# Nanobody mutations against a DUF2442 domain-containing protein

The target is a DUF2442 domain-containing protein from Gammaproteobacteria incertae sedis.

Target sequence: MKLQSFQNTGFRFSLLFADGKNIMTDLQPLIGAHISEEDLASVRIDPDWGCLEFRDGAVDIEPATLYRYAANHRANHYDSQAA

Starting nanobody, numbered sequentially along its chain: QVQLVESGGGPVEAGGSLRLSCAASGRTSDDYSMAWFRQAPGKEREFLSVLEPFDDTPSIADSVKGRFTMSRDPAKITVYLQMNGLKPEDTAVYYCAAGSVLRRGDYSDPDYYDDWGQGTQVTVSS

Co-folded model of the target and the binder:
Amino acid sequence: MKLQSFQNTGFRFSLLFADGKNIMTDLQPLIGAHISEEDLASVRIDPDWGCLEFRDGAVDIEPATLYRYAANHRANHYDSQAA
Amino acid sequence: QVQLVESGGGPVEAGGSLRLSCAASGRTSDDYSMAWFRQAPGKEREFLSVLEPFDDTPSIADSVKGRFTMSRDPAKITVYLQMNGLKPEDTAVYYCAAGSVLRRGDYSDPDYYDDWGQGTQVTVSS
């Protein structure tokens, strides 16, 4: 799995994956013990590994892990019939 | 830090079955992968299986696929290694390990894991 792009407001992320899915998720439960809101200013996709990287590599989330987390922790979640 | 305690090891006859448990305690969170390794005398630690916190499907090493499986108790931070068809070559110390999913790494590499149990001995007699 590959993360193509992201947008965020604080810990709330919109994640676009290579399979075309765009998943909104709150990363605070996953990273909030390790990352302050100030640390979010440096978030990026690592060009070598494709990880979502915080604090200059102190926190790295592999795309496959991020995908599985995001699928189970959707922000503003609705059932498939709600759209 | 996660504290890990393995249990369920011991002597077993060849062809038998054994179920190992690993209880995690301390500052546990949903961001830890749990893995099983083993080390026979004179050998390097061998990766057996890993289970990510968000996934109930373990990755199992090819060398034990079909004989070993890994599972989790969703009500507790406990993982299990079910070992069937045990052979004398399965004799080893079995270790539970925890590694943060917040760090890039190869799950089969022991260096990926930050926290290790003390191990439980499995001895398979012929």

Nothing here was measured: all structures and effects on binding come from a model's predictions.

## CDR3 and the edge of CDR2

Step 1. The binder's Val101, in CDR3, rests against target Thr65. Does V101P gain or lose affinity?

Prediction: It gains a great deal and becomes the incumbent, the design to beat. Pro101 only grazes target Leu30, Asp60, Ile61 and Thr65, but binder Pro53 now meets Thr65 and hydrogen-bonds to Arg68 through its backbone. Binder Phe54 and Leu102 lose contact with His73 and Ile31, respectively. Proline may stiffen CDR3 in a useful shape.

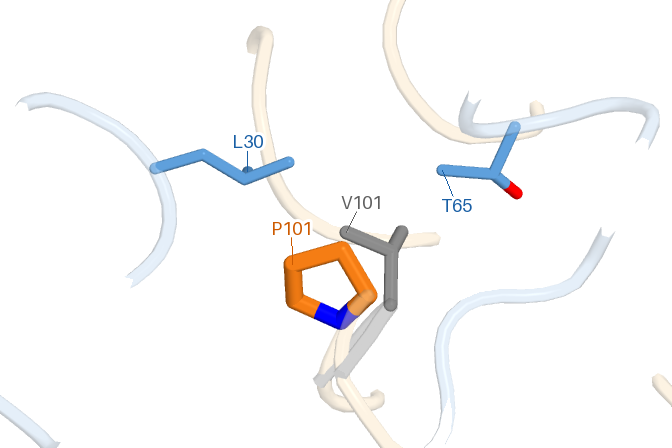
V101P near target Leu30 and Thr65, with the old side chain gray, the new one orange and target residues blue. Dashes in these pictures mark polar contacts in a single prediction; some don't hold up in repeat predictions, and the text doesn't count them.

Step 2. Binder Tyr107, in CDR3, brushes target Glu62 and Thr65. Does Y107A leave affinity intact?

Prediction: No, it drops sharply. Ala107 makes no lasting contact, and three links from binder to target disappear: Glu52 to Arg68, Pro53 to Thr65 and Gly105 to Glu62. Tyrosine may support the surrounding loops in a way alanine cannot.

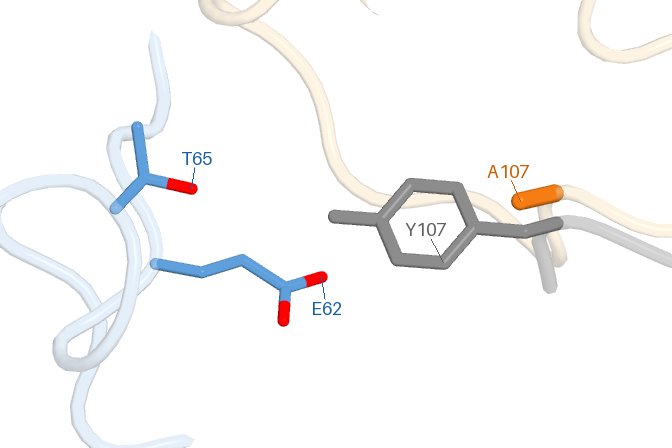
Y107A with target Glu62 and Thr65.

Step 3. Binder Asp55, in CDR2, lies against target Arg68. Say we introduce D55G: gain, loss or no real change in binding?

Prediction: No real change, so the incumbent stays. Gly55 hardly reaches Arg68, and binder Gly105 loses its hydrogen bond to Glu62. The aspartate seems to contribute little.

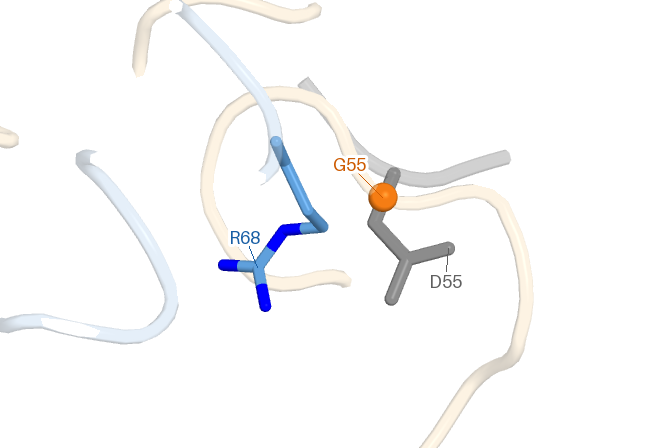
D55G with target Arg68.

Step 4. Binder Tyr107 makes light contact with target Glu62 and Thr65. Does affinity rise or fall with Y107K?

Prediction: It rises, and Y107K joins V101P in the incumbent. Lys107 forms a salt bridge with Glu62, and binder Arg104 gains one with Asp46. These charge pairs probably outweigh two drawbacks: binder Leu102 leaves Ile61, and binder Glu52 sits near the like-charged Glu62.

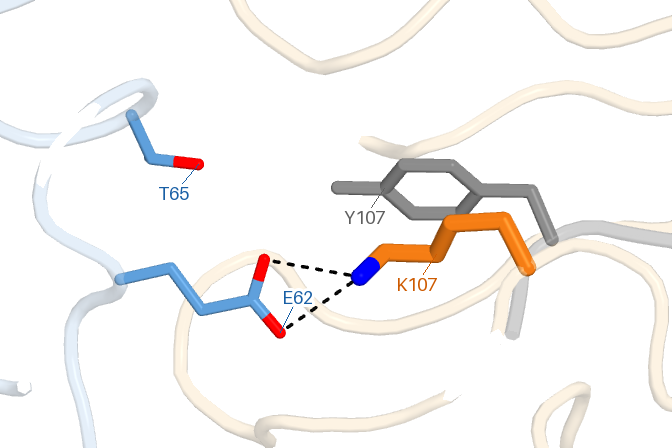
Y107K with target Glu62 and Thr65.

## CDR2 against the target's helices

Step 5. Binder Phe54 nestles among target Leu30, Thr65, Arg68 and Tyr69. Is affinity preserved with F54S?

Prediction: No, it falls steeply, and the model finds no reliable binding arrangement. Small, polar serine probably cannot cover the surface that the aromatic ring did.

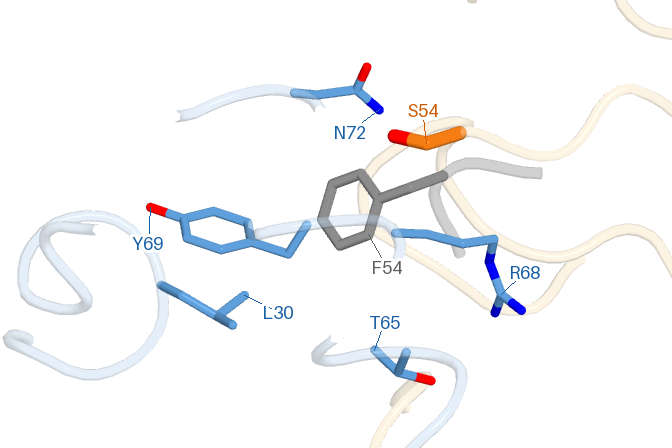
F54S laid onto the earlier design's pose, with target Leu30, Thr65, Arg68, Tyr69 and Asn72.

Step 6. Suppose F54N replaces that same ring, beside target Leu30 and Tyr69, with an amide. Gain, loss or no real change?

Prediction: A large loss, with no trustworthy placement of the binder. Asparagine is bigger than serine but still polar, so it likely suits these greasy neighbours poorly.

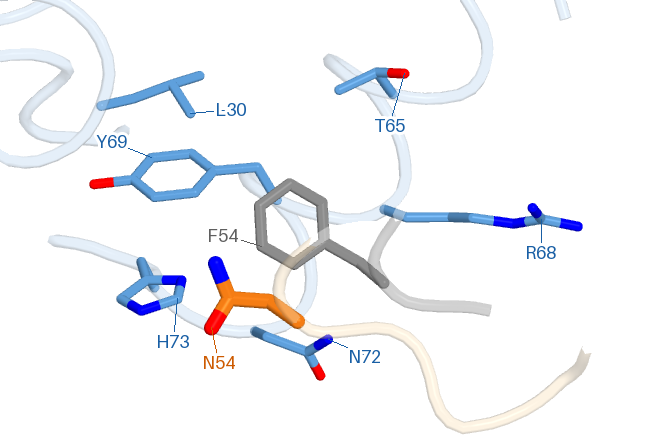
F54N with target Leu30, Thr65, Arg68, Tyr69, Asn72 and His73.

## CDR3 beside target Glu62

Step 7. Binder Gly105 hydrogen-bonds to target Glu62 through its backbone. Does G105I gain or lose affinity?

Prediction: It loses heavily, and the modelled complex becomes uncertain. Branched isoleucine may crowd the site or resist a backbone shape that glycine adopts easily.

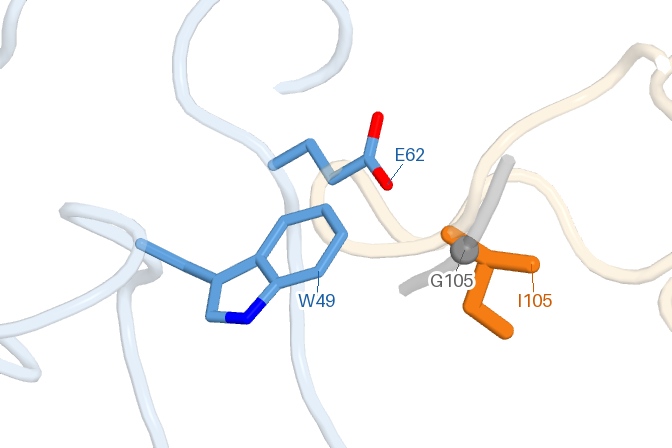
G105I laid onto the earlier design's pose, with target Trp49 and Glu62.

Step 8. G105A adds a methyl group to the same glycine, whose backbone bonds to target Glu62. Does affinity stay intact?

Prediction: No, it drops. Ala105 merely skims Glu62, and neighbouring Arg104 loses its salt bridges to target Asp46 and Asp60, along with its packing on Asp60. Even a small side chain appears to disturb the loop.

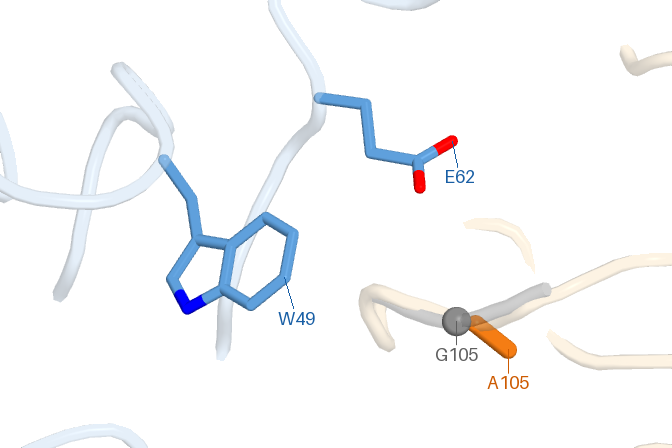
G105A with target Trp49 and Glu62.

Step 9. Binder Lys107 forms a salt bridge with target Glu62. Say we make K107Q: gain, loss or no real change?

Prediction: A large loss, leaving no dependable pose. Glutamine, like alanine, offers neither lysine's charge nor tyrosine's ring, and this position may need one or the other.

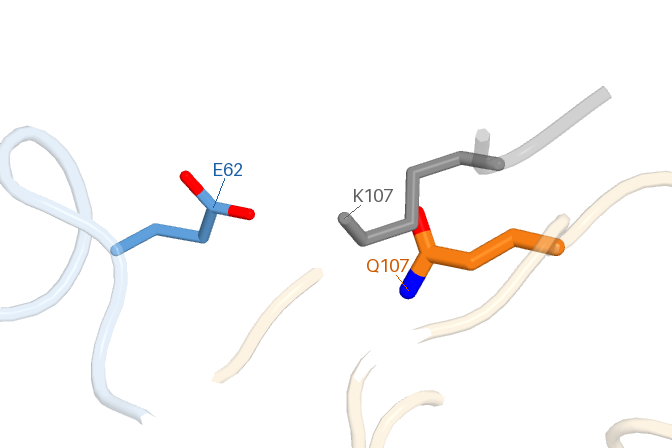
K107Q with target Glu62.

## Positions 53, 54 and 105

Step 10. Binder Pro53, in CDR2, touches target Thr65, and its backbone hydrogen-bonds to Arg68. Does P53T raise or lower affinity?

Prediction: It lowers it. Thr53 has no persistent contact. Binder Asp55 gains a hydrogen bond to Asn72, and binder Thr57 and Ser59 bond to Arg68. However, binder Glu52 loses its Arg68 salt bridge while moving away from Glu62, and Arg104 leaves Cys51. Proline probably holds CDR2 in a register that the new bonds cannot make up for.

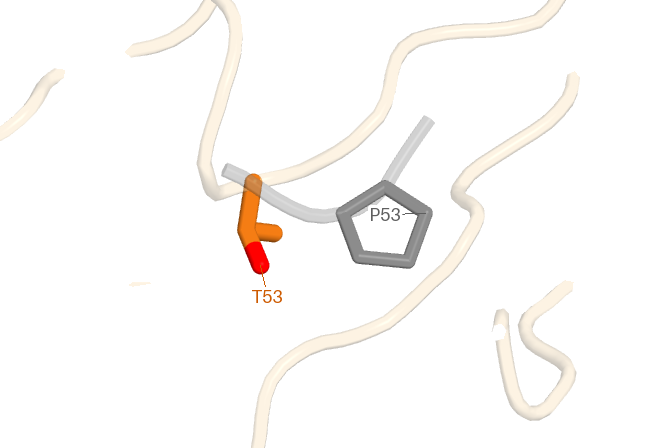
P53T with the old binder laid onto the new pose, and no target residue close enough to draw.

Step 11. G105M puts a long, flexible side chain on the binder glycine that bonds to target Glu62. Is affinity maintained?

Prediction: No, it plunges, and the binder cannot be placed with confidence. Methionine is unbranched, so branching alone seems not to explain the isoleucine result.

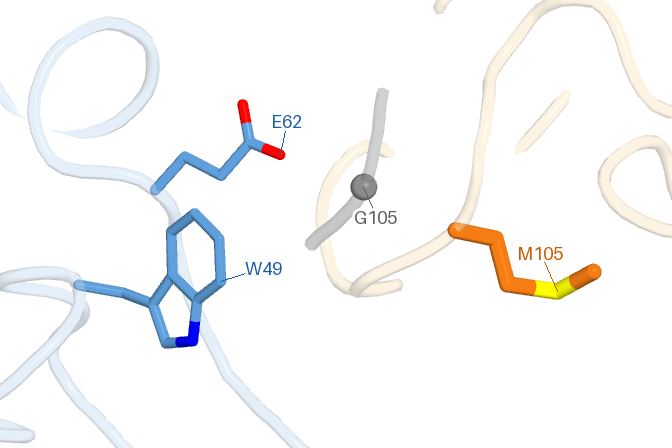
G105M with target Trp49 and Glu62.

Step 12. Suppose G105N puts a polar side chain at that backbone contact with target Glu62. Gain, loss or no real change?

Prediction: A large loss, with no convincing complex. Asparagine can often adopt glycine-like backbone angles, so lack of room may be part of the problem.

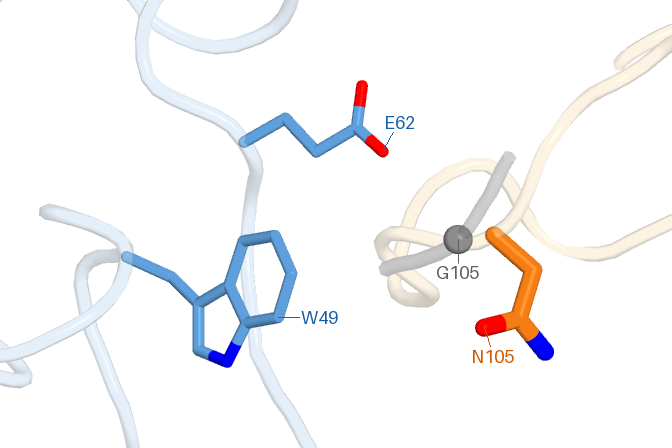
G105N with target Trp49 and Glu62.

Step 13. Binder Phe54 contacts target Leu30, Thr65, Arg68 and Tyr69. Does F54Q gain or lose affinity?

Prediction: It loses a great deal, and its pose is unreliable. Glutamine's extra reach apparently cannot replace a flat, nonpolar face.

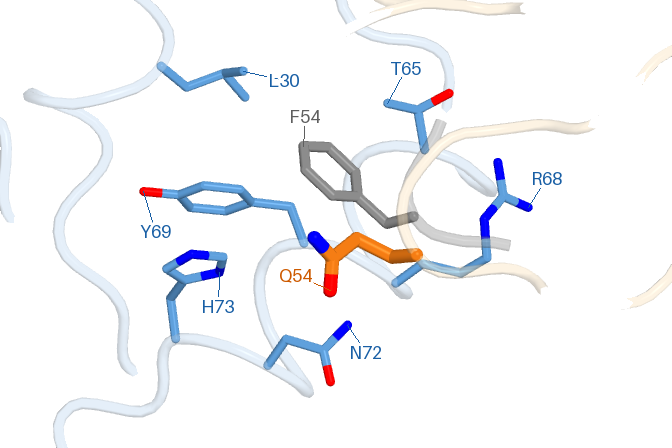
F54Q laid onto the earlier design's pose, with target Leu30, Thr65, Arg68, Tyr69, Asn72 and His73.

Step 14. F54E puts a negative charge where the ring meets target Arg68 and its neighbours. Does affinity remain intact?

Prediction: No, it drops sharply, with no settled binding arrangement. Glutamate could in principle pair with Arg68, but all four polar replacements suggest that nonpolar packing matters more here.

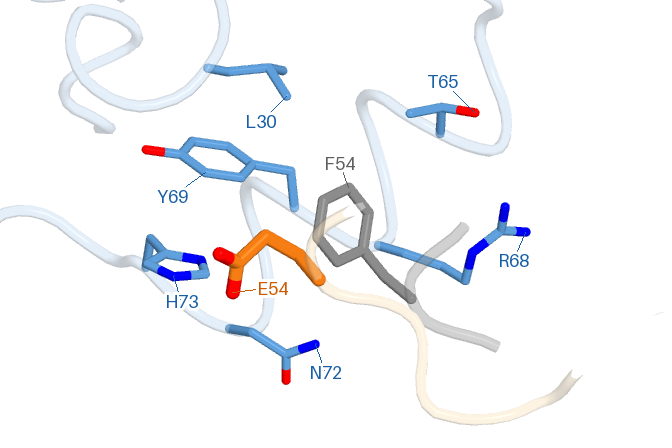
F54E with target Leu30, Thr65, Arg68, Tyr69, Asn72 and His73.

## Arg104 and CDR1

Step 15. Binder Arg104, in CDR3, forms salt bridges with target Asp46 and Asp60 and lies against Trp49, Cys51, Asp60 and Glu62. Say we introduce R104Q: gain, loss or no real change?

Prediction: A loss. Gln104 still touches Cys51, Asp60 and Glu62, but the salt bridges and the Trp49 contact are gone. This acidic patch likely rewards arginine's charge and length.

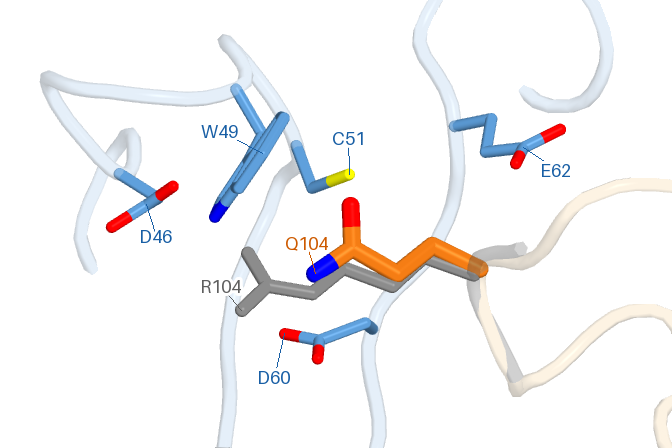
R104Q with target Asp46, Trp49, Cys51, Asp60 and Glu62.

Step 16. Binder Asp31, in CDR1, has no consistent contact with the target. Does D31W gain or lose affinity?

Prediction: It gains, and the mutation is kept. Trp31 settles against target Pro29, Leu30 and Tyr69. Binder Arg27 also hydrogen-bonds to the backbone of Pro29, and Pro101 packs against Leu30. The large indole probably extends the nonpolar contact around Phe54.

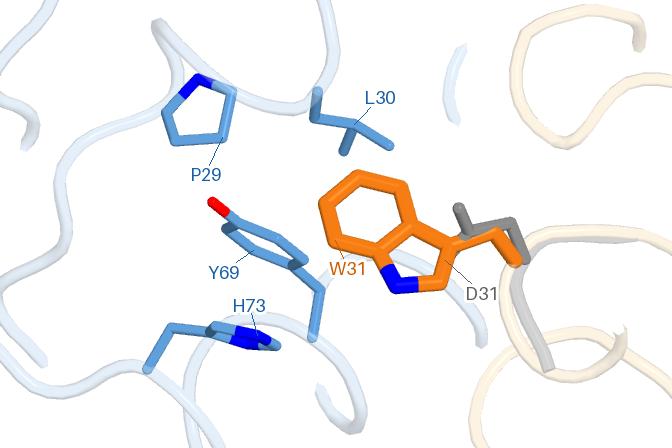
D31W with target Pro29, Leu30, Tyr69 and His73.

## What the target wants

The best design is D31W/V101P/Y107K. It has a confidently modelled interface and is predicted to bind far better than the starting nanobody.

Final sequence: QVQLVESGGGPVEAGGSLRLSCAASGRTSDWYSMAWFRQAPGKEREFLSVLEPFDDTPSIADSVKGRFTMSRDPAKITVYLQMNGLKPEDTAVYYCAAGSPLRRGDKSDPDYYDDWGQGTQVTVSS

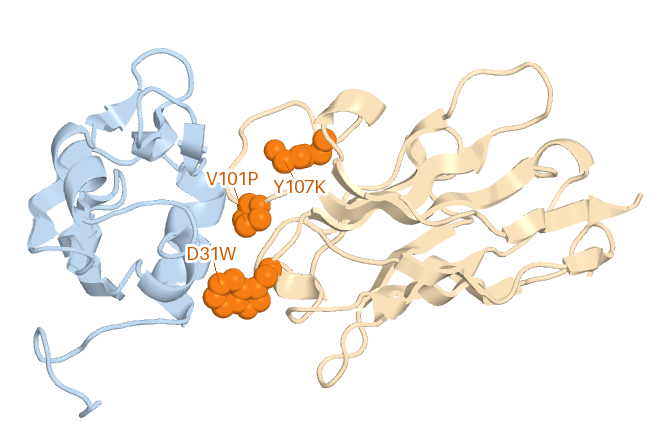
The final complex, with the target pale blue, the binder pale orange and side chains that differ from the start as orange spheres.

The predictions favor aromatic side chains on the target's helical surface around Pro29, Leu30 and Tyr69, supplied by binder Phe54 and Trp31. Against the acidic patch of Asp46, Asp60 and Glu62, they favor positive charge from binder Arg104 and Lys107.

They also favor prolines at binder positions 53 and 101 and glycine at 105, probably for loop shape. Binder Leu102 and Arg103 form backbone hydrogen bonds with target Asp60, and binder Glu52 pairs with Arg68, though none of these was mutated. Asp55 appears dispensable.

The changes to avoid, by these predictions, are polar residues at 54, a side chain at 105, threonine at 53, glutamine at 104, and alanine or glutamine at 107.